# Trial-by-trial notes on a computed minibinder for a Nudix hydrolase domain

The target was a Nudix hydrolase domain-containing protein, possibly one domain of a longer chain. Nudix enzymes typically cleave nucleoside diphosphates linked to other groups.

Target sequence: MTDQPNAASVGIVRDGRILLIKRAFAPYQNLWTFPGGRMDPGETIEQCAIREVQEELGIVIRNPRHAITQELGRHGAYRLAVFTTTDFSGAITPSDEISDHKWADPGMLPALRTTSRLDDVIRECFKVLGLSW

Starting binder, 92 residues: ERKMRLSKEDEEEVYEFIKSLGIDADKHAEIMYNEVLNAVVLPFFFVPLSEENKKKIKEKLIEVLKRNGYDVKVEVGETKFGGINFFQVRKA

Predicted complex (target, then binder):
């Protein structure tokens, strides 16, 4: 049996920059990462990605493309599908789970404290989109 | 500043304690370090924790960190939508 993703996140790209959010609460408090979260019952992993972005940022994404799936936890209990897109609409309206947000470029990334391997994940997003990072 | 860390032996003691409660720690738990907050973080992925087990795990974390010279406080919580129970340990 293949292991299926059980969570999704989204790298939203605009003008060579990627949208990062800073988590307000544990377990990743004050770390920069992508918007995302756990699948709800009955939804597809793509539906999860779209829903989490709407819930956390108040924006609608379209045409999400799978970039990479990460296994997290000691034995991969958390299987995170990372999607990416340039197609979004709406004004960013952060939920209380987000203390800050930023359109980041490569020069900004070293100064940000991020979740593990975020720079690798960002490069995969840009690769899938056919864009330079 | 002095970073709060557990030795590998103390980490394994925490994992073995969790296993003694009937929880598959190898699958569901990971001791993490948040360097921004100088915190030890212990999330439990996709496994419910009883209130009794939350208390026992909290007490174990306090015990191990006090043994290493840290006077600590422990936040016990659950993430929105994810149902991820977590323990976040910071200096008191």

The structures and the effects on binding described here are all a prediction model's estimates, plausible perhaps, but never tested at the bench.

The modelled site on the target combined several surfaces. Pro27, Tyr28 and Gln29 lay in one loop, and Gly73, Arg74 and His75 in another. Arg38, Ala77 and Tyr78 sat on strands, while Arg51, Glu52, Glu55 and Glu56 lined a helix. In the starting design, binder helix 1 approached target Arg74 through Glu12 and Tyr15. Binder strand 1 and the loop after it, residues 30 to 37, ran from Gly73 to Arg113. Phe45 and Phe46 met the target around Tyr78, and the loop at residues 80 to 82 lay near Arg38.

## 1. Positions 15, 34 and 80

The mutations were tryptophan in place of Tyr15 on helix 1, leucine in place of Asn34 on strand 1, and tyrosine in place of Lys80 in a loop. Predicted affinity decreased, and the parent was kept. In the parent, Tyr15 lay against target Arg74, the Asn34 side chain hydrogen-bonded to the backbone of Gln29, and Lys80 only grazed Glu97. The variant's placement was uncertain, so its contacts could not be read. Leucine's inability to replace the Asn34 hydrogen bond may have contributed.

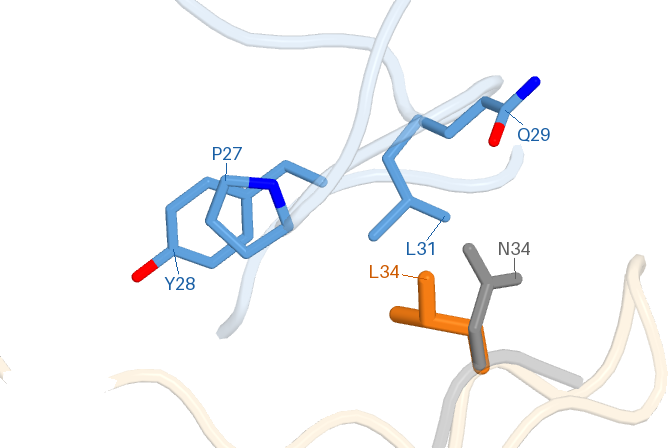
Leucine in place of Asn34, laid onto the earlier pose near target Pro27, Tyr28, Gln29 and Leu31; the old side chain is gray, the new one orange and the target blue. Throughout, dashed lines are the polar contacts of just the one model drawn; the description keeps to bonds found in a majority of the models.

## 2. Positions 46 and 81

Two loop mutations were made: leucine in place of Phe46 and arginine in place of Phe81. The pair was favored by the calculation and became the parent. Phe46 had rested on target Asn6, Arg38, Ala77 and Tyr78; Leu46 kept only Arg38 and Tyr78. Phe81 had made slight contact with Arg38, Glu55 and Glu97, whereas Arg81 formed salt bridges with Asp40 and Glu55, despite lying close to the like-charged Arg51. Arginine probably suited these acidic neighbors better than phenylalanine, though the two mutations were not separated.

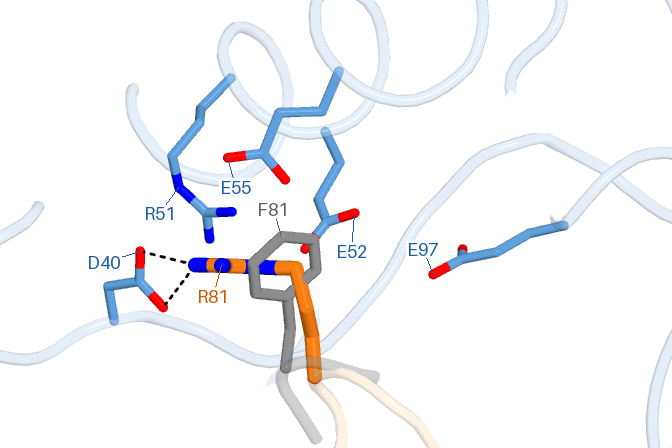
Arginine in place of Phe81, with target Asp40, Arg51, Glu52, Glu55 and Glu97.

## 3. Positions 15 and 29

Glutamate replaced Tyr15 on helix 1, and lysine replaced Ala29 on strand 1. Predicted affinity fell sharply, so the parent stayed. Tyr15 had lain against target Arg74, which Ala29 also lightly touched. The model gave no dependable placement for the variant. One possible problem was Lys29, which would bring a second positive charge toward Arg74.

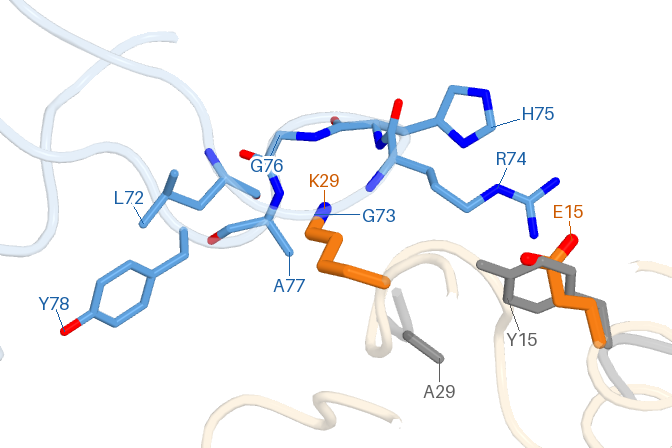
Lysine in place of Ala29 and glutamate in place of Tyr15, laid onto the earlier pose around target Leu72, Gly73, Arg74, His75, Gly76, Ala77 and Tyr78.

## 4. Positions 46 and 81 again

Asparagine was tried in place of Leu46, together with phenylalanine in place of Arg81, which restored the starting residue there. The combination was strongly disfavored by the calculation and was dropped. Leu46 had covered parts of target Arg38 and Tyr78, and Arg81 had paired with Asp40 and Glu55. The new contacts could not be read with confidence. A nonpolar ring at position 81 was probably a poor match for so charged a setting.

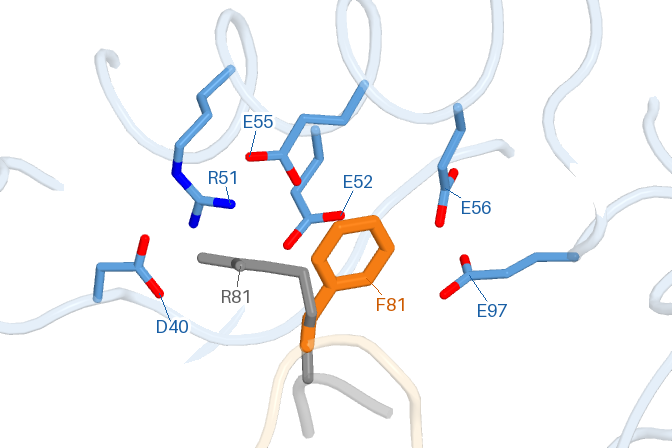
Phenylalanine in place of Arg81, with target Asp40, Arg51, Glu52, Glu55, Glu56 and Glu97.

## 5. Positions 15 and 37

This trial put arginine in place of Tyr15 on helix 1 and asparagine in place of Leu37, in the loop after strand 1. Together they were expected to reduce affinity, and the parent was retained. Tyr15 had lain against target Arg74, and Leu37 against Gln29. The variant's pose was again unreliable. Asparagine is smaller and more polar than leucine, so it may have covered Gln29 less well.

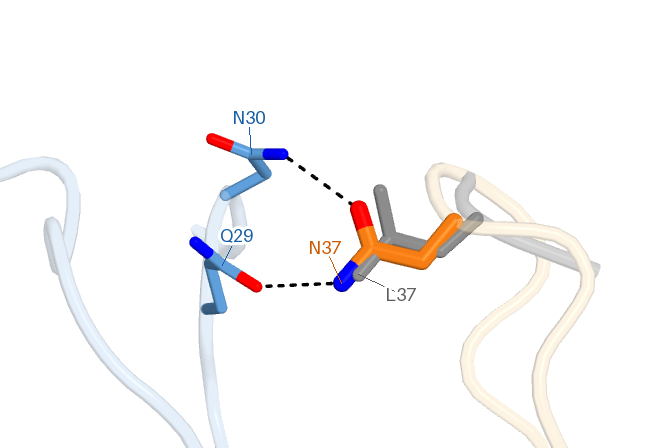
Asparagine in place of Leu37, near target Gln29 and Asn30.

## 6. Glutamate at 46, tyrosine at 81

Glutamate replaced Leu46 and tyrosine replaced Arg81. Predicted affinity dropped by a large margin; the parent was unchanged. The mutations removed a leucine lying on target Arg38 and Tyr78, and an arginine paired with Asp40 and Glu55. No trustworthy pose showed what replaced those contacts. Glutamate's charge probably made it a poor substitute for leucine against the ring of Tyr78.

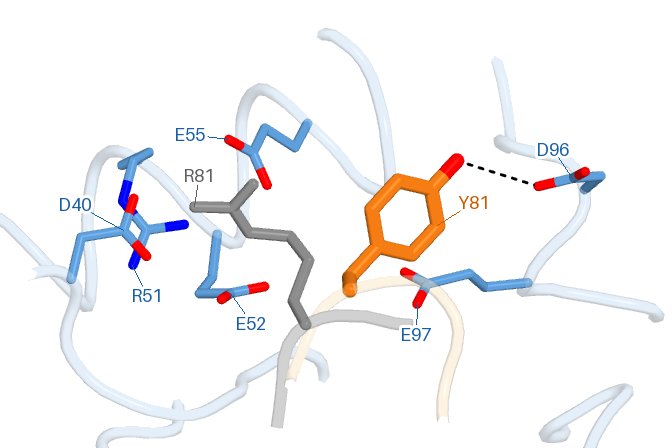
Tyrosine in place of Arg81, with target Asp40, Arg51, Glu52, Glu55, Asp96 and Glu97.

## 7. Positions 43 and 86

Methionine took the place of Pro43 on strand 2, and tyrosine that of Phe86 on strand 4. Predicted affinity rose by a large margin, and the design became the parent. Pro43 had made no lasting contact, whereas Met43 lay against target Pro27 and Tyr28. Tyr86 kept the contacts of Phe86 with Ala26 and Pro27. Elsewhere, Leu46 regained Asn6, Ile84 reached Pro27, and Lys80 lost a salt bridge with Asp96. The added nonpolar contact from Met43 is a likely contributor, although Tyr86 arrived with it.

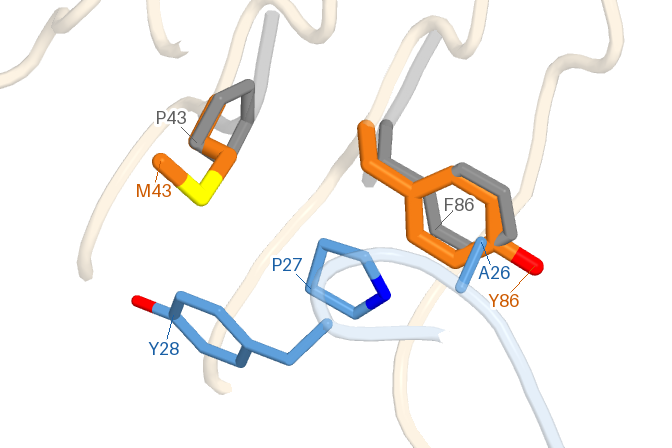
Tyrosine in place of Phe86 and methionine in place of Pro43, with target Ala26, Pro27 and Tyr28.

## 8. Positions 12 and 46

The mutations were tyrosine in place of Glu12 on helix 1 and asparagine in place of Leu46. The calculation disfavored them, and the parent stood. Glu12 had only brushed target Arg74, and Tyr12 found no stable partner. Leu46 had covered Asn6, Arg38 and Tyr78; the Asn46 side chain instead hydrogen-bonded to the backbone of Ala77. That one polar contact may not have made up for leucine's broader nonpolar cover.

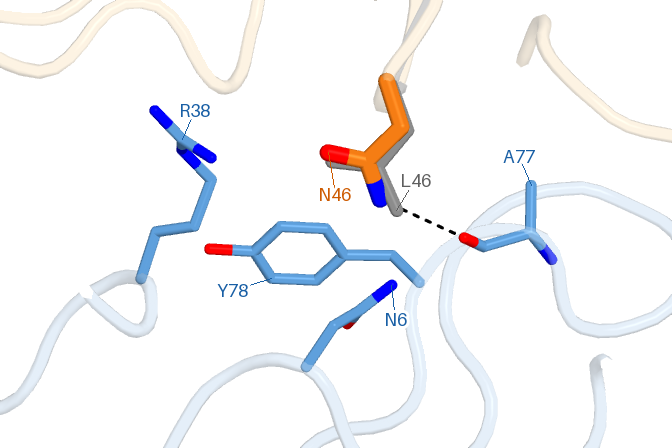
Asparagine in place of Leu46, with target Asn6, Arg38, Ala77 and Tyr78.

## 9. Positions 30, 35 and 82

Three mutations were combined: valine in place of Glu30 on strand 1, leucine in place of Glu35 in the following loop, and lysine in place of Gly82. Predicted affinity decreased greatly, and the parent was kept. The Glu30 side chain had hydrogen-bonded to the backbone of target Gly73; Val30 merely lay against Gly73 and Ala77. Leu35 lost a faint contact with Arg113, and Lys82 lost the backbone hydrogen bond to Arg38. Met43 also left Tyr28. Valine's inability to hydrogen-bond through its side chain may explain part of the fall.

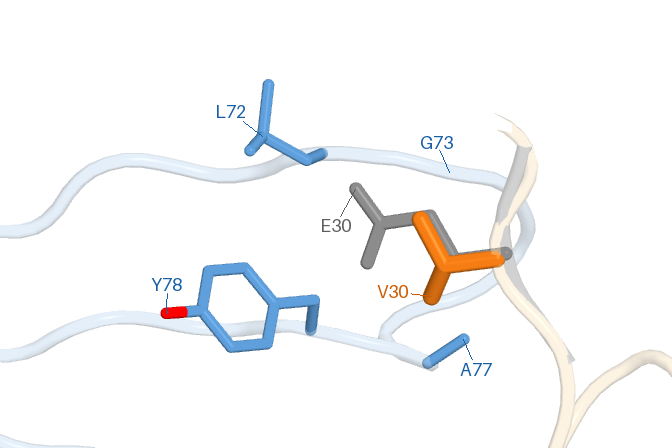
Valine in place of Glu30, with the old binder laid onto the new pose near target Leu72, Gly73, Ala77 and Tyr78.

## 10. Positions 15, 81 and 84

Leucine replaced both Tyr15 on helix 1 and Ile84 on strand 4, while lysine replaced Arg81. The set was expected to reduce affinity and was not carried forward. Leu15 scarcely met target Arg74. Lys81 preserved the parent's salt bridges with Asp40, Glu52 and Glu55, and its side chain hydrogen-bonded to the backbone of Arg38. Ile84 had covered Pro27 and Tyr78, but Leu84 only skimmed Pro27. With the charge at 81 conserved, weaker contact at 15 and 84 is a reasonable suspect.

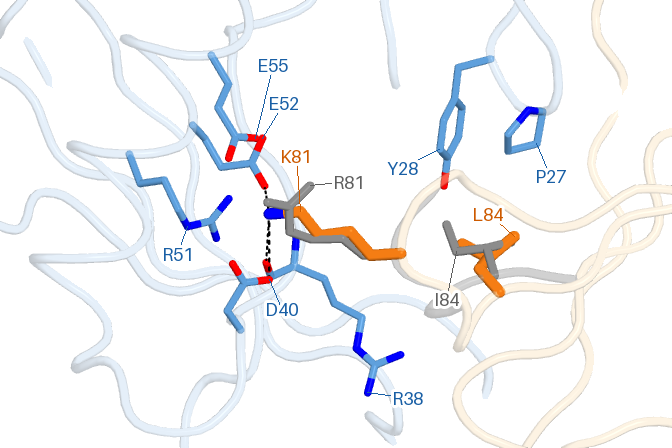
Lysine in place of Arg81 and leucine in place of Ile84, with target Pro27, Tyr28, Arg38, Asp40, Arg51, Glu52 and Glu55.

## 11. Isoleucine at 36 and 81

Isoleucine was placed at two loop positions, replacing Val36 and Arg81. Predicted affinity fell heavily, leaving the parent in place. Ile36 kept Val36's contacts with target Asn30 and Arg113. At position 81, the salt bridges with Asp40, Glu52 and Glu55 disappeared, and Ile81 lay only against Glu52. A purely nonpolar side chain was probably unsuited to these acidic residues.

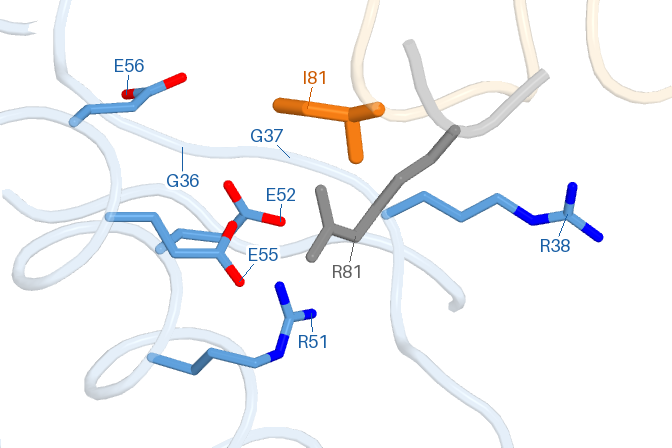
Isoleucine in place of Arg81, with target Gly36, Gly37, Arg38, Arg51, Glu52, Glu55 and Glu56.

## 12. Aspartate at 36, asparagine at 81

The same two positions received aspartate in place of Val36 and asparagine in place of Arg81. Predicted affinity was essentially unchanged, and the parent was retained. Asp36 gained a hydrogen bond to target Asn30 and still lay against Arg113. Asn81 lost all the salt bridges of Arg81 and made only slight contact with Arg38. The new bond at 36 may have offset that loss, but the contacts do not settle the matter.

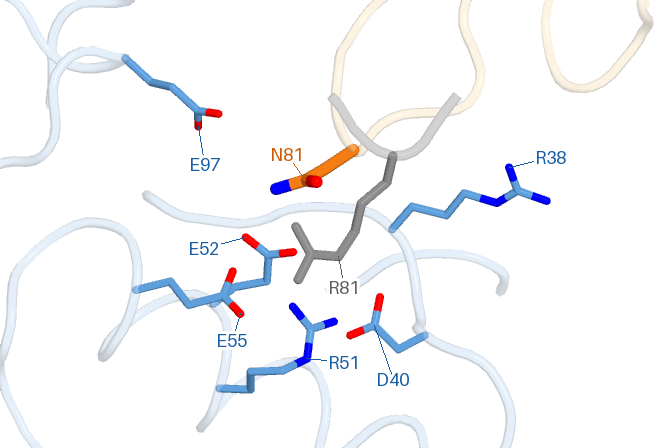
Asparagine in place of Arg81, with target Arg38, Asp40, Arg51, Glu52, Glu55 and Glu97.

## 13. Positions 80 and 82

Glutamate replaced Lys80 and leucine replaced Gly82, on either side of Arg81. Predicted affinity increased, and this variant became the parent. Lys80 had formed a salt bridge with target Glu97; at Glu80, the binder's backbone hydrogen-bonded to Arg38. Leu82 settled against Tyr28, and its backbone bonded to Tyr78 rather than Arg38. Arg81 lost its salt bridge with Asp40 but gained a backbone-to-backbone hydrogen bond with Arg38. Leucine's added nonpolar contact probably helped, though Glu80 came with it.

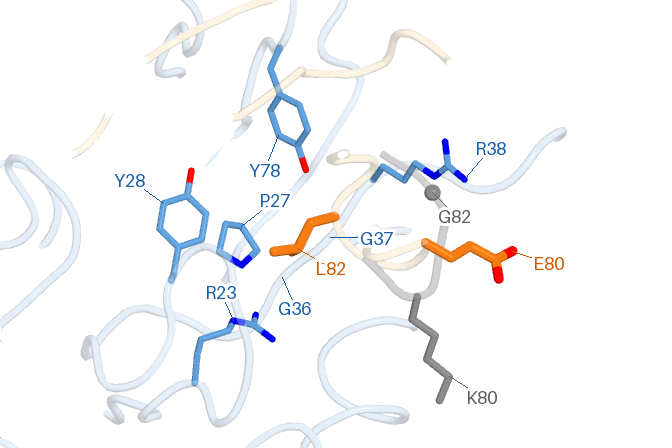
Leucine in place of Gly82 and glutamate in place of Lys80, with the old binder laid onto the new pose near target Arg23, Pro27, Tyr28, Gly36, Gly37, Arg38 and Tyr78.

## 14. Positions 48, 78 and 79

The mutations were glutamate in place of Pro48 in a loop, and tyrosine in place of Glu78 and serine in place of Thr79 on strand 3. They were favored by the calculation and were carried forward as the parent. Neither residue at 48 made steady contact, and Ser79, like Thr79, stayed at the margin. Glu78 had also been idle, but Tyr78 hydrogen-bonded to target Arg38. That new polar contact is the clearest candidate for the gain, though it was not isolated.

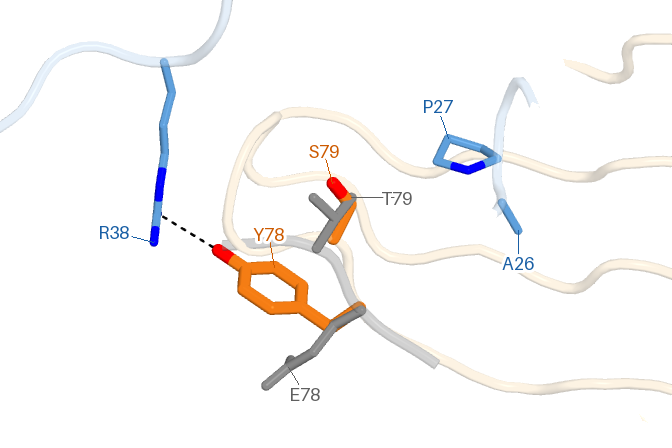
Serine in place of Thr79 and tyrosine in place of Glu78, with target Ala26, Pro27 and Arg38.

## 15. Positions 46, 78 and 81

Asparagine replaced Leu46, isoleucine replaced the binder's Tyr78, and histidine replaced Arg81. Predicted affinity declined, and the parent remained. Asn46 hydrogen-bonded to target Asn6 and the backbone of Ala77, in place of leucine's cover over Asn6, Ala77 and Tyr78. Ile78 made no steady contact. His81 kept several neighbors but exchanged salt bridges with four glutamates for hydrogen bonds to Glu52 and Glu56. Isoleucine's lack of a polar group to meet Arg38 may have contributed.

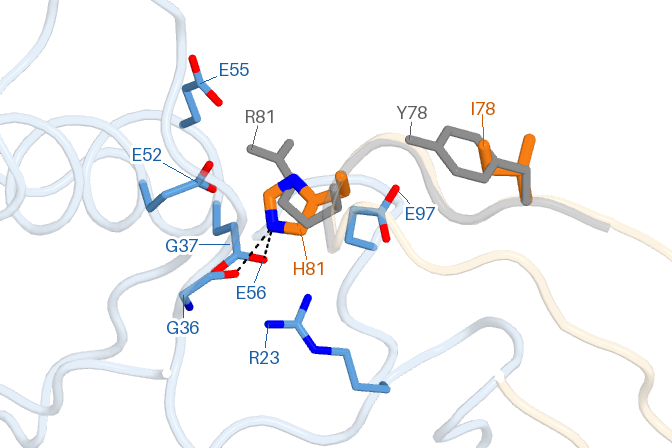
Histidine in place of Arg81 and isoleucine in place of Tyr78, with target Arg23, Gly36, Gly37, Glu52, Glu55, Glu56 and Glu97.

## 16. Positions 26 and 32

Glutamate replaced Asp26 in a loop, and glutamine replaced Met32 on strand 1. The calculation found no meaningful change in affinity, so the parent was kept. Glu26 retained the salt bridge with target Arg74 and the contact with His75, as might be expected from its conserved negative charge. Gln32 only lightly met Tyr28, where Met32 had covered Tyr28 and Leu31. The contacts do not show why that loss carried no predicted cost.

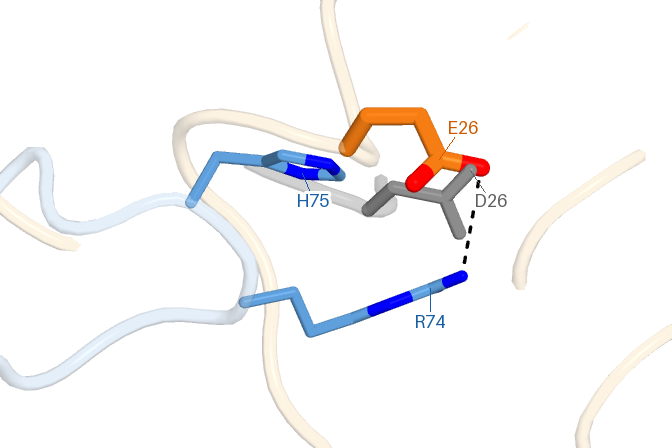
Glutamate in place of Asp26, with target Arg74 and His75.

## The final design

The best design overall was the one adopted in trial 14. Its predicted affinity was far above that of the starting binder, and its modelled interface was confident.

Final binder sequence: ERKMRLSKEDEEEVYEFIKSLGIDADKHAEIMYNEVLNAVVLMFFLVELSEENKKKIKEKLIEVLKRNGYDVKVEVGYSERLGINYFQVRKA

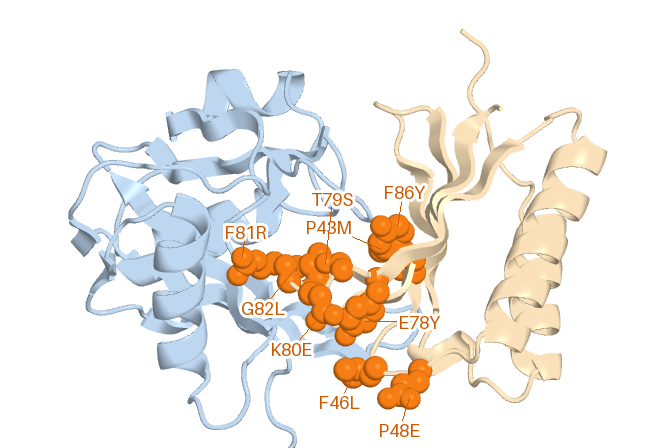
The whole final complex, with the target pale blue, the binder pale orange and the side chains that differ from the start shown as orange spheres.

## What this target wants from a binder

The predictions favor a nonpolar surface over target Pro27 and Tyr28, supplied in the final design by Met43, Leu82 and Tyr86, with Ile84 reaching Pro27. Leucine suited position 46, beside Asn6, Ala77 and Tyr78. Asparagine or glutamate there always accompanied a predicted loss, though never as the only mutation.

Around Arg38, the final model used a hydrogen bond from Tyr78 and a salt bridge from Glu80. Next to them, Arg81 faced Glu52, Glu55, Glu56 and Glu97. Phenylalanine, tyrosine and isoleucine at 81 all appeared in strongly disfavored combinations, so bulky, largely nonpolar groups are best avoided there. The positive charge itself is less certainly required, since asparagine was tolerated alongside aspartate at 36.

Near Arg74, negative charge at position 26 was compatible with predicted binding as either aspartate or glutamate. Tyrosine remained the best choice tried at 15: tryptophan, glutamate, arginine and leucine all came in disfavored sets, but always with other mutations. Adding lysine at 29 is inadvisable on the same evidence.

Along strand 1 and the loop after it, the predictions favor keeping Glu30 and Asn34, whose side chains hydrogen-bond to the target's backbone, and Leu37, which covers Gln29. Each was replaced only once, in company, so these remain cautious preferences. Position 32 appeared more permissive, and contact alone did not always predict the outcome.